Fitting an antibody Fv to an acidic site on a bacterial DUF7660 protein

A surface crowded with carboxylates is hard to cover, because each acidic group that loses its water needs a hydrogen bond or a positive charge in return. This site on a bacterial DUF7660 domain-containing protein posed that problem, with an arginine and several nonpolar side chains mixed in among the acids. Every structure and every change in binding described here was predicted by computation, and none was measured.

Target sequence: MNDLDLYSSETSAVKSRHDFIEFLNNLLTDYQKTGKNWENQNLRDFLEALASYAADVDGYYQNLAKAGGEEIDADTASWRVFADMLRSATVYE

Starting Fv: VH: QVQLQQSGAELMKPGASVKISCKATGYFISRSVIAWVKQRPGHGLEWIGEIDALRGTANYNEKFKGKATFTADTSSNTAYMQLSSLTSEDSAVYYCARMRKLSASMRYWGQGTTLTVSS VL: DIQMTQTTSSLSASLGDRVTISCRASQDIDDYLNWYQQKPDGTVKLLIYYADYLKSGVPSRFSGSGSGTDYSLTISNLEQEDIATYFCQQAFNTPLTFGGGTKLEIK

Backbone model:
């Protein structure tokens, strides 16, 4: 099990700019209300995690496909891929 | 709430092998690398190496190549270090630690596993 | 390999004191310097990362400073729970390396 399994219902629904704006607003609300539970609570840690996860997200998509799930190409830009990266950057190291 | 729970103390004879486990709770081991550190009195702390559980790849300090082998099982959320061909020089406390991939800070440590190798 | 030197191996201070522990790298490590506390029971915790960032949950009486090759950990208003050994660690290049440690005792 990995973070993608945990968050996939939230981010897999992000298919348009409108969905992405709603996702970002929800992420901001999450930070405001429970941001102390994020691993990456300051800008330096969050940006480092975002960079690290962006470099690794293909591995998560490969694992998802191996488990019989959705096939996602990390090199094809999409709102869902960006949402996956931002959500995971809250906890990824 | 994040914990790394290591397997218990080991008493071993020279020439044997031992496998130390490091079970994570409260996070997925694929979020970070797991580093392994050796501590002996008089020799301080030594980084043995690390395993990236997401990719299954290990990176070893040259000093420990051939001595240590890392594995990880993401389904049980557990990392392992095997030490082979044990000698008295392997007697130490061994730690696993959750380490950030880019900045290599060891943010959470296991409780340590004492290994004693004696004839 | 980058050598990390903590020239003070042990130090004693009184409750309420300010203490400073030094760490020197054999080359410029670009602020990739972490500080750890090891309690007498063996428990290890990260205190400071990237030279001067305080890990979440660590008391603000701990602070880090320095750059280049010279780094310091400062503990203000020393408390009984600060009895521990303090290690620096460079994260600039592999192999990752630690200083020899500075054991802090309270008078």
């Amino acid at each position: 099990m990995n973070d993608l399994d945990l968050y996939s219902s939230e981010t897999s629904a992000v298919k348009s700019r409108h969905d992405f704006i709603e996702f970002l607003n929800n992420l901001l609300t999450d930070y405001q209300k429970t941001g102390k539970n994020w691993e990456n609570q300051n800008l330096r840690d969050f940006l480092e995690a975002l960079a690290s996860y962006a470099a690794d997200v293909d591995g998560y998509y490969q694992n998802l496909a191996k488990a019989g799930g959705e096939e996602i190409d990390a090199d094809t830009a999409s709102w869902r891929v960006f949402a996956d990266m931002l959500r995971s950057a809250t906890v990824y190291e | 709430q994040v914990q790394l729970q290591q397997s218990g103390a080991e008493l071993m004879k020279p020439g044997a092998s031992v496998k130390i486990s490091c079970k994570a709770t409260g996070y997925f081991i694929s979020r970070s690398v797991i580093a392994w550190v050796k501590q002996r009195p008089g020799h301080g702390l030594e980084w043995i190496g690390e395993i990236d559980a997401l990719r299954g790849t290990a990176n070893y300090n040259e000093k420990f190549k051939g001595k240590a082998t890392f594995t990880a099982d993401t389904s049980s959320n557990t990392a392992y270090m095997q030490l082979s061909s044990l000698t008295s020089e392997d007697s130490a406390v061994y730690y696993c630690a959750r380490m950030r991939k880019l900045s290599a800070s060891m943010r959470y440590w296991g409780q340590g596993t004492t290994l004693t190798v004696s004839s | 390999d980058i050598q990390m030197t903590q020239t003070t191996s042990s130090l004693s201070a009184s409750l309420g004191d300010r203490v400073t522990i030094s760490c020197r790298a054999s080359q410029d490590i670009d602020d990739y310097l972490n500080w750890y506390q090891q309690k007498p029971d063996g428990t290890v915790k990260l205190l400071i990362y990237y030279a001067d960032y305080l890990k979440s949950g660590v008391p603000s009486r701990f602070s880090g400073s320095g750059s280049g090759t010279d780094y310091s950990l400062t503990i203000s208003n020393l408390e009984q729970e600060d009895i521990a050994t303090y290690f620096c660690q460079q994260a600039f290049n592999t192999p990752l390396t630690f200083g020899g440690g500075t054991k802090l005792e309270i008078k």

Numbering is sequential along each chain and follows no antibody scheme. Antibody residues are marked heavy or light. Each mutant was made from, and compared with, the best design so far, called the template.

1. Heavy R100K in CDR-H3 was paired with light Y50D in CDR-L2. The arginine had formed a salt bridge with target E48, hydrogen-bonded to target N40 and the D45 backbone, and touched target E93; the tyrosine had rested against target R44. Predicted affinity was lower. The aspartate gained a salt bridge to target R44, but the lysine kept only the contacts with target N40 and E93. It probably could not reproduce the spread of hydrogen bonds that arginine offers.

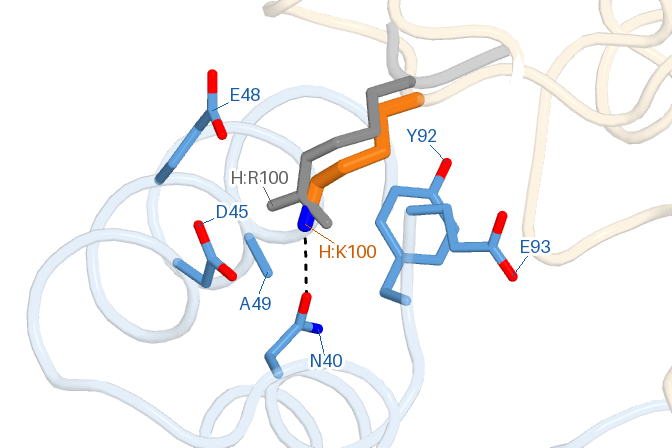
Heavy R100K is shown with the old side chain gray, the new one orange, and target residues including N40, D45, E48 and E93 blue. Only one of the repeated predictions is pictured each time, with dashes for its possible hydrogen bonds; only those that persist from model to model count as bonds in the text.

2. Heavy Y108L and light Y49W replaced tyrosines that had hydrogen-bonded to the target, the first to E39 and the second, from the framework, to N42 and D45. Computed binding went down sharply. The complex could not be modelled reliably, so the missing hydroxyls were only a plausible cause.

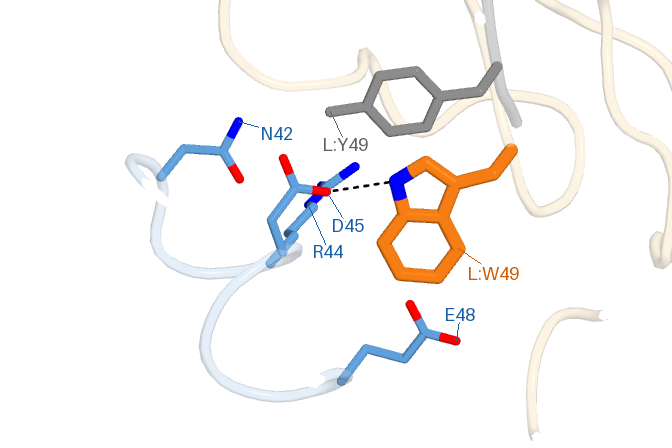
Light Y49W is shown with target N42, R44, D45 and E48.

3. Heavy S30T and heavy R31Q altered CDR-H1. The serine had grazed target N2 and Y92; the arginine had formed a salt bridge with target D3, lain against target V91 and Y92, and bonded backbone to backbone with target E93. This mutant ranked better and became the template. The glutamine hydrogen-bonded to target D3 and kept the backbone bond, while the threonine remained peripheral. Heavy R98 gained a bond to the target V91 backbone, and heavy R100 settled against target D45 and E48, suggesting that the pair let CDR-H3 fit more closely.

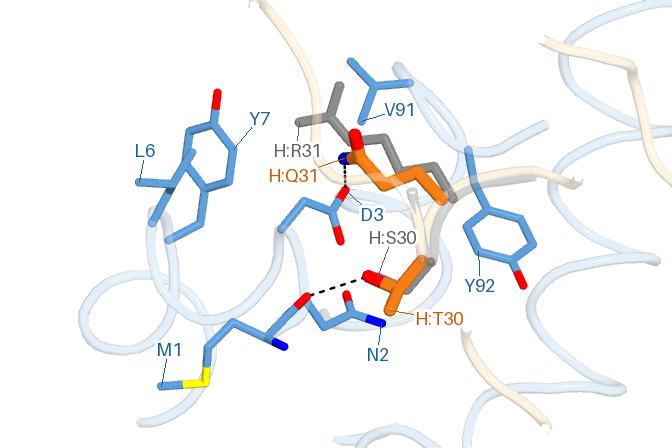
Heavy R31Q and S30T are shown near target N2, D3, V91 and Y92.

4. Heavy F28I in CDR-H1 came with heavy R100W. The phenylalanine had covered target N2, D3 and L6, and the arginine now had salt bridges to target E48 and E93. The mutant underperformed badly in silico. No dependable binding geometry emerged, though a bulky, neutral indole seemed a poor substitute for a cation among acids.

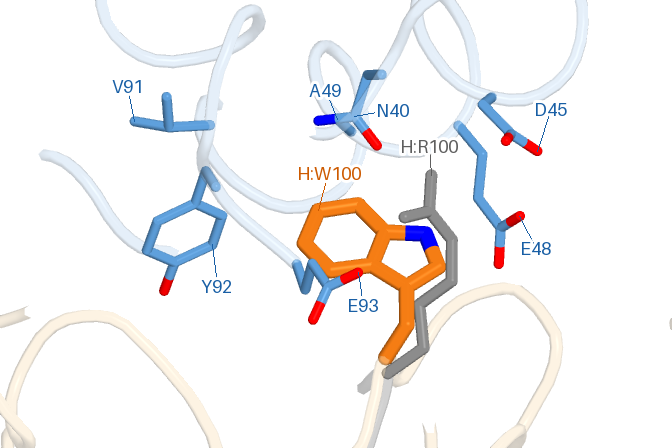
Heavy R100W, laid onto the earlier design's pose, is shown with target N40, D45, E48 and E93.

5. Heavy F28H alone changed the ring lying against target N2, D3 and L6. Computed binding went down. The histidine hydrogen-bonded to the backbone of target M1 and N2 but left D3 and L6. Polar bonds to a chain end apparently did not repay the lost nonpolar contact.

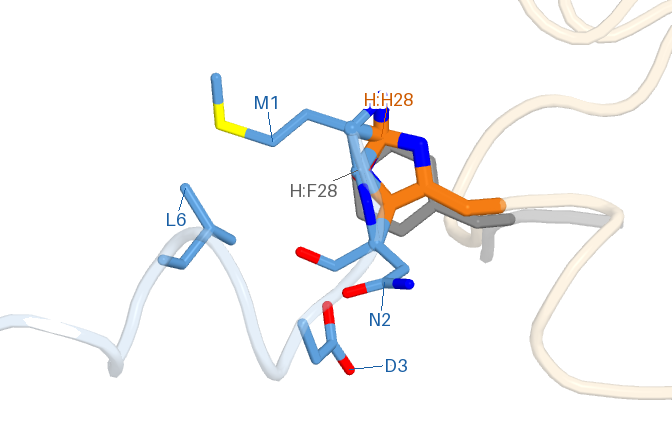
Heavy F28H is shown with target M1, N2, D3 and L6.

6. Heavy F28V replaced the same ring, and heavy R107H replaced a CDR-H3 arginine that had paired with target E39, D45 and E93. Predicted affinity was far lower. The Fv's placement was too uncertain to read contacts from, but a smaller nonpolar surface and a lost charge could both have contributed.

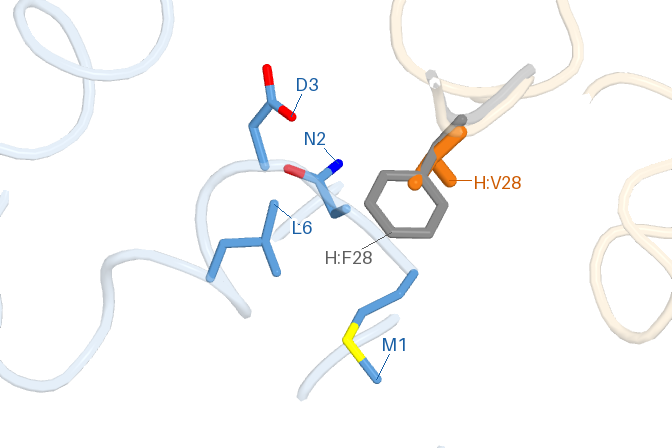
Heavy F28V is shown with target M1, N2, D3 and L6.

7. Heavy R55F in CDR-H2 was combined with heavy R100K. The first arginine had bound target D56, D58 and the A55 backbone, and the second target N40, D45, E48 and E93. The mutant ranked far worse. It gave no trustworthy model of the complex; weakening the hold on separate acidic patches at once was a possible reason.

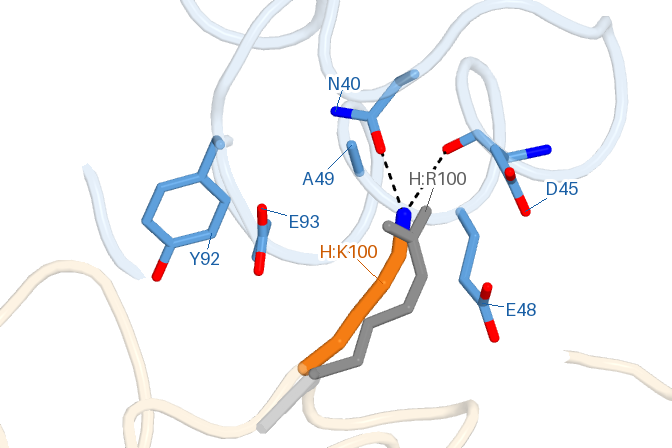
Heavy R100K is shown with target N40, D45, E48 and E93.

8. Heavy M99Q changed a CDR-H3 residue that had made no lasting contact with the target. Predicted affinity was higher, and the replacement joined heavy S30T and R31Q in the template. The glutamine made no lasting contact either, and heavy R107 lost its salt bridge to target E39, so the contacts did not explain the gain. An effect on loop shape was conceivable.

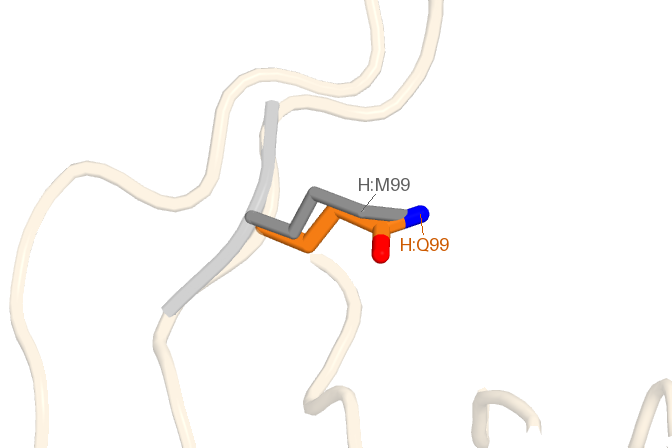
Heavy M99Q is shown with no target residue close enough to draw.

9. Heavy R55Y and heavy R100K replaced the arginines that had paired with target D56 and D58, and with target E48 and E93, respectively. Computed binding fell steeply. The tyrosine touched and hydrogen-bonded to target D56 but could make no salt bridge. The lysine still paired with target E48, yet lost target D45 and the salt bridge to E93. The combined losses probably left the acids poorly compensated.

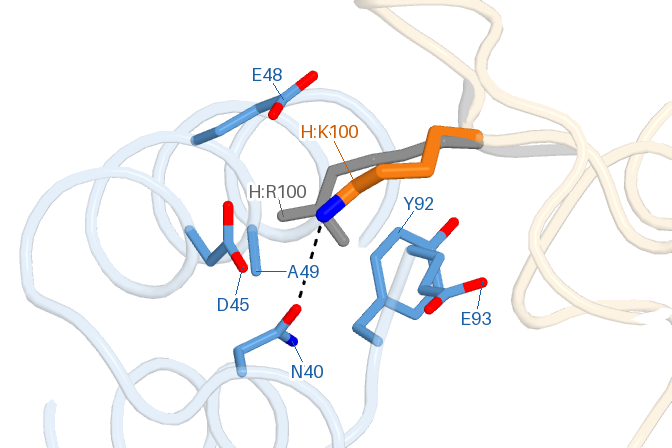
Heavy R100K is shown among target N40, D45, E48 and E93.

10. Light F92Y added a hydroxyl to a CDR-L3 ring that had no regular partner on the target. The mutant ranked about the same and was not kept. The tyrosine found no partner either, which was the likely reason it made little difference.

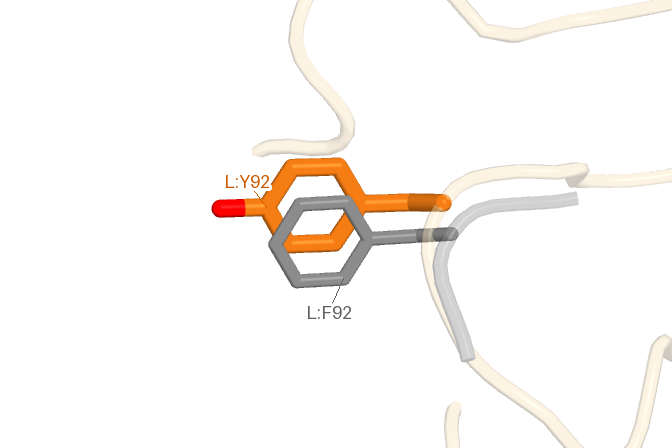
Light F92Y is shown without target residues, none being near enough.

11. Heavy Q31F and heavy V33K were made together in CDR-H1. The glutamine had touched target D3 and Y92, while the valine had no persistent target contact. The mutant outperformed the template in silico and took its place. The phenylalanine spread across target D3, Y60, V91 and Y92 and kept the backbone bond to target E93; the lysine found no stable partner. The ring may have filled a partly aromatic patch, and the added charge may have attracted the acidic surface from a distance, but neither replacement was tested alone.

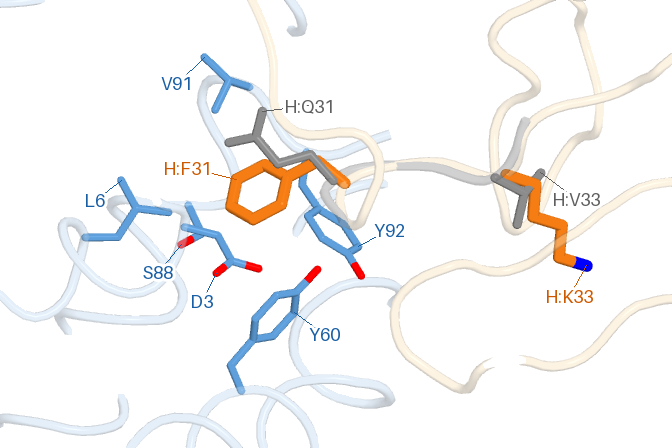
Heavy Q31F and V33K are shown with target D3, Y60, V91 and Y92.

12. Heavy K101H in CDR-H3 accompanied light Y32N in CDR-L1. The lysine had formed a salt bridge with target D56 and hydrogen bonds with target Y92 and the E93 backbone; the tyrosine had only brushed target R44. Predicted affinity was lower. The histidine stayed against target Y92 and E93 but lost the salt bridge and the bond to Y92, and the asparagine did not engage the target. Histidine, shorter than lysine and mostly neutral, was the likelier cause.

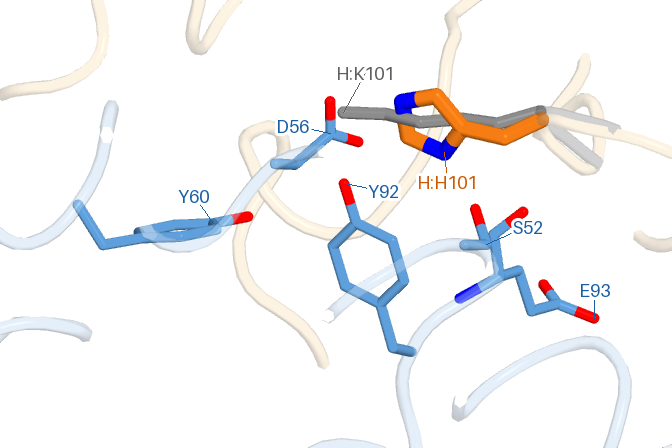
Heavy K101H is shown with target D56, Y60, Y92 and E93.

13. Heavy Y108H replaced the CDR-H3 tyrosine that had leaned on and hydrogen-bonded to target E39. Computed binding was essentially unchanged, and the template stood. The histidine preserved the hydrogen bond, which apparently sufficed even though light K55 lost its salt bridge to the same glutamate.

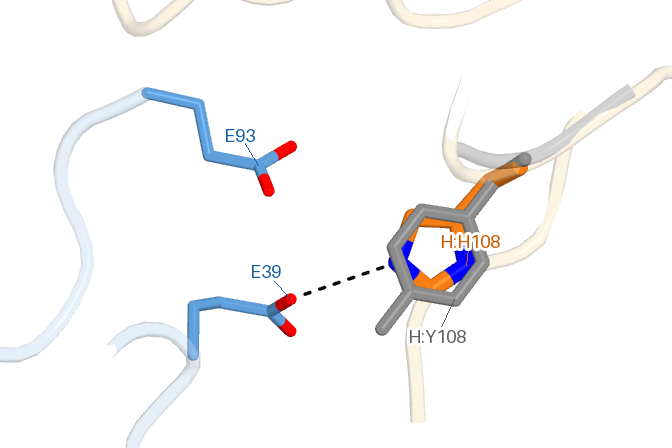
Heavy Y108H is shown with target E39 and E93.

14. Heavy F31N was paired with heavy R55Y. The ring had covered target D3, Y60, V91 and Y92, and the arginine had paired with target D56 and D58. This mutant ranked roughly level with the template and was not carried forward. The asparagine and heavy T30 made new hydrogen bonds to target Y60, and the tyrosine bonded to target D56. These may have offset the lost packing and salt bridges, so neither old side chain appeared indispensable.

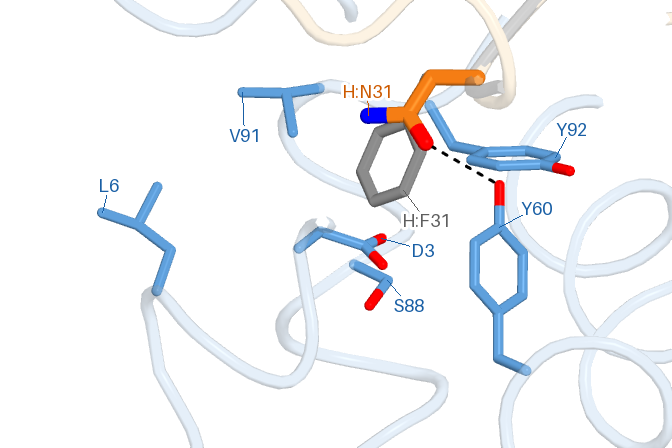
Heavy F31N is shown with target D3, Y60, V91 and Y92.

15. Light Y50I replaced the tyrosine resting against target R44. Predicted affinity held about steady, and the template was retained. The isoleucine lay against the same arginine, suggesting that this contact needed neither an aromatic ring nor a hydroxyl.

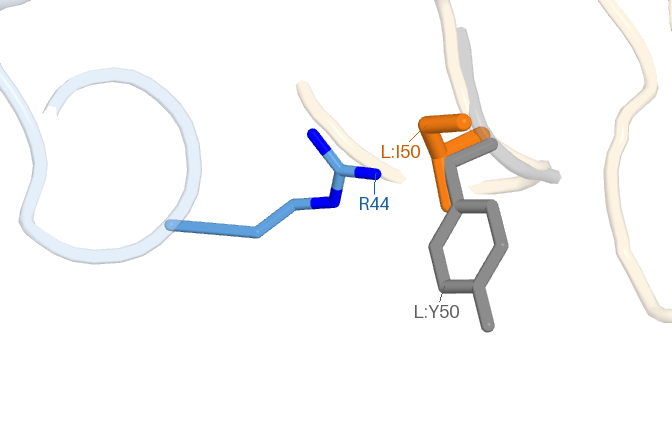
Light Y50I is shown with target R44.

16. Heavy S32P in CDR-H1 came with heavy S103Y in CDR-H3. The first serine had just reached target E93, and the second had held target E48 through both backbone and side chain. The mutant underperformed by a wide margin in silico. The Fv shifted on the target: the proline met target Y92, the tyrosine bonded to target R44 instead of E48, and heavy T30 and F31 lost contacts with target Y60. Either the rigid proline or the bulky tyrosine could have forced the move.

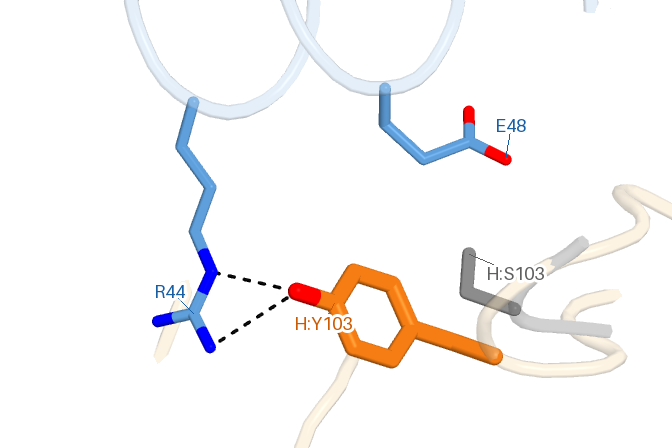
Heavy S103Y is shown with target R44 and E48.

17. Heavy R100N and heavy R107H replaced CDR-H3 arginines, the first of which had engaged target N40, D45, E48 and E93, and the second target D45. Computed binding went down. Both new side chains contacted only target E93, and heavy S103 lost its bonds to target E48. Extra packing by heavy F31 on target Y53 and S88 seemingly could not make up for the missing charges.

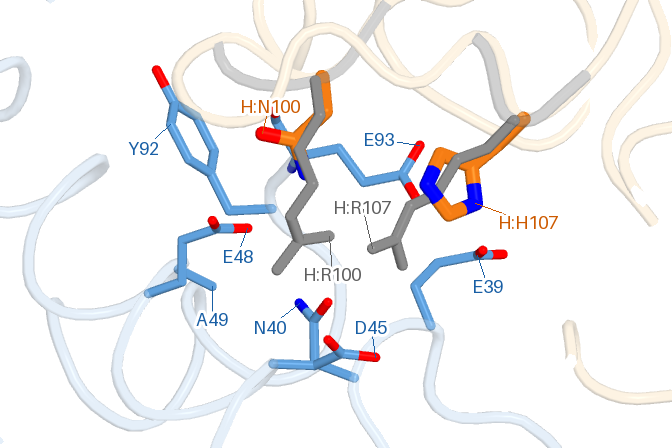
Heavy R100N and R107H are shown with target E39, N40, D45, E48 and E93.

18. Heavy S103D put a carboxylate in place of the serine that had hydrogen-bonded to target E48. The mutant ranked worse. The aspartate formed a salt bridge with target R44 but lost the serine's bonds and sat close to target E48, whose repulsion probably helped outweigh the new pairing.

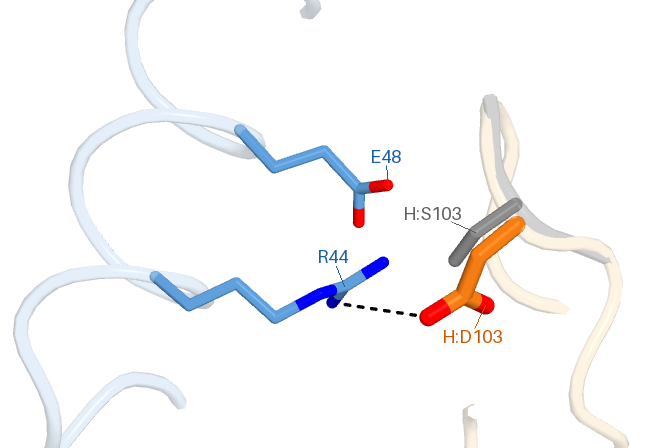
Heavy S103D is shown with target R44 and E48.

The best design overall was mutant 11, which carried heavy S30T, R31F, V33K and M99Q relative to the start, with the light chain unchanged. Its predicted affinity was far higher than that of the starting Fv, and its modelled interface was well defined.

Final Fv: VH: QVQLQQSGAELMKPGASVKISCKATGYFITFSKIAWVKQRPGHGLEWIGEIDALRGTANYNEKFKGKATFTADTSSNTAYMQLSSLTSEDSAVYYCARQRKLSASMRYWGQGTTLTVSS VL: DIQMTQTTSSLSASLGDRVTISCRASQDIDDYLNWYQQKPDGTVKLLIYYADYLKSGVPSRFSGSGSGTDYSLTISNLEQEDIATYFCQQAFNTPLTFGGGTKLEIK

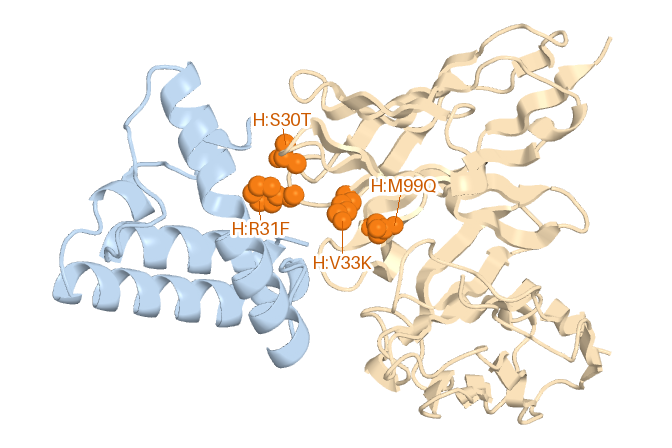
The whole final complex is shown with the target pale blue, the Fv pale orange, and the side chains that differ from the start as orange spheres.

The predictions favored a binder that met this target's acids with long cations and hydrogen-bond donors. At the center were arginine at heavy 100 for target D45, E48 and E93, lysine at heavy 101 for target D56, and a small neutral donor at heavy 103 for target E48. Every mutant that altered heavy R100 or R107 ranked worse, although each carried another replacement too. Heavy R98, never varied, paired with target E39 and E93. Heavy R55 served target D56 and D58, but tyrosine was tolerated there alongside heavy F31N.

Around that charged core, the predictions favored phenylalanine at heavy 28 against target L6, and a residue at heavy 31 able to reach target Y60 by packing or hydrogen bonding. Heavy 108 accepted tyrosine or histidine as a donor to target E39, light Y49 supplied bonds to target N42 and D45, and light 50 accepted an aromatic or aliphatic group against target R44. Glutamine was preferred to methionine at heavy 99 despite lacking a direct contact. The computed results argued against removing the CDR-H3 cations, shrinking the side chain at heavy 28 or making it polar, placing an acid beside target E48, and combining proline at heavy 32 with bulk at heavy 103.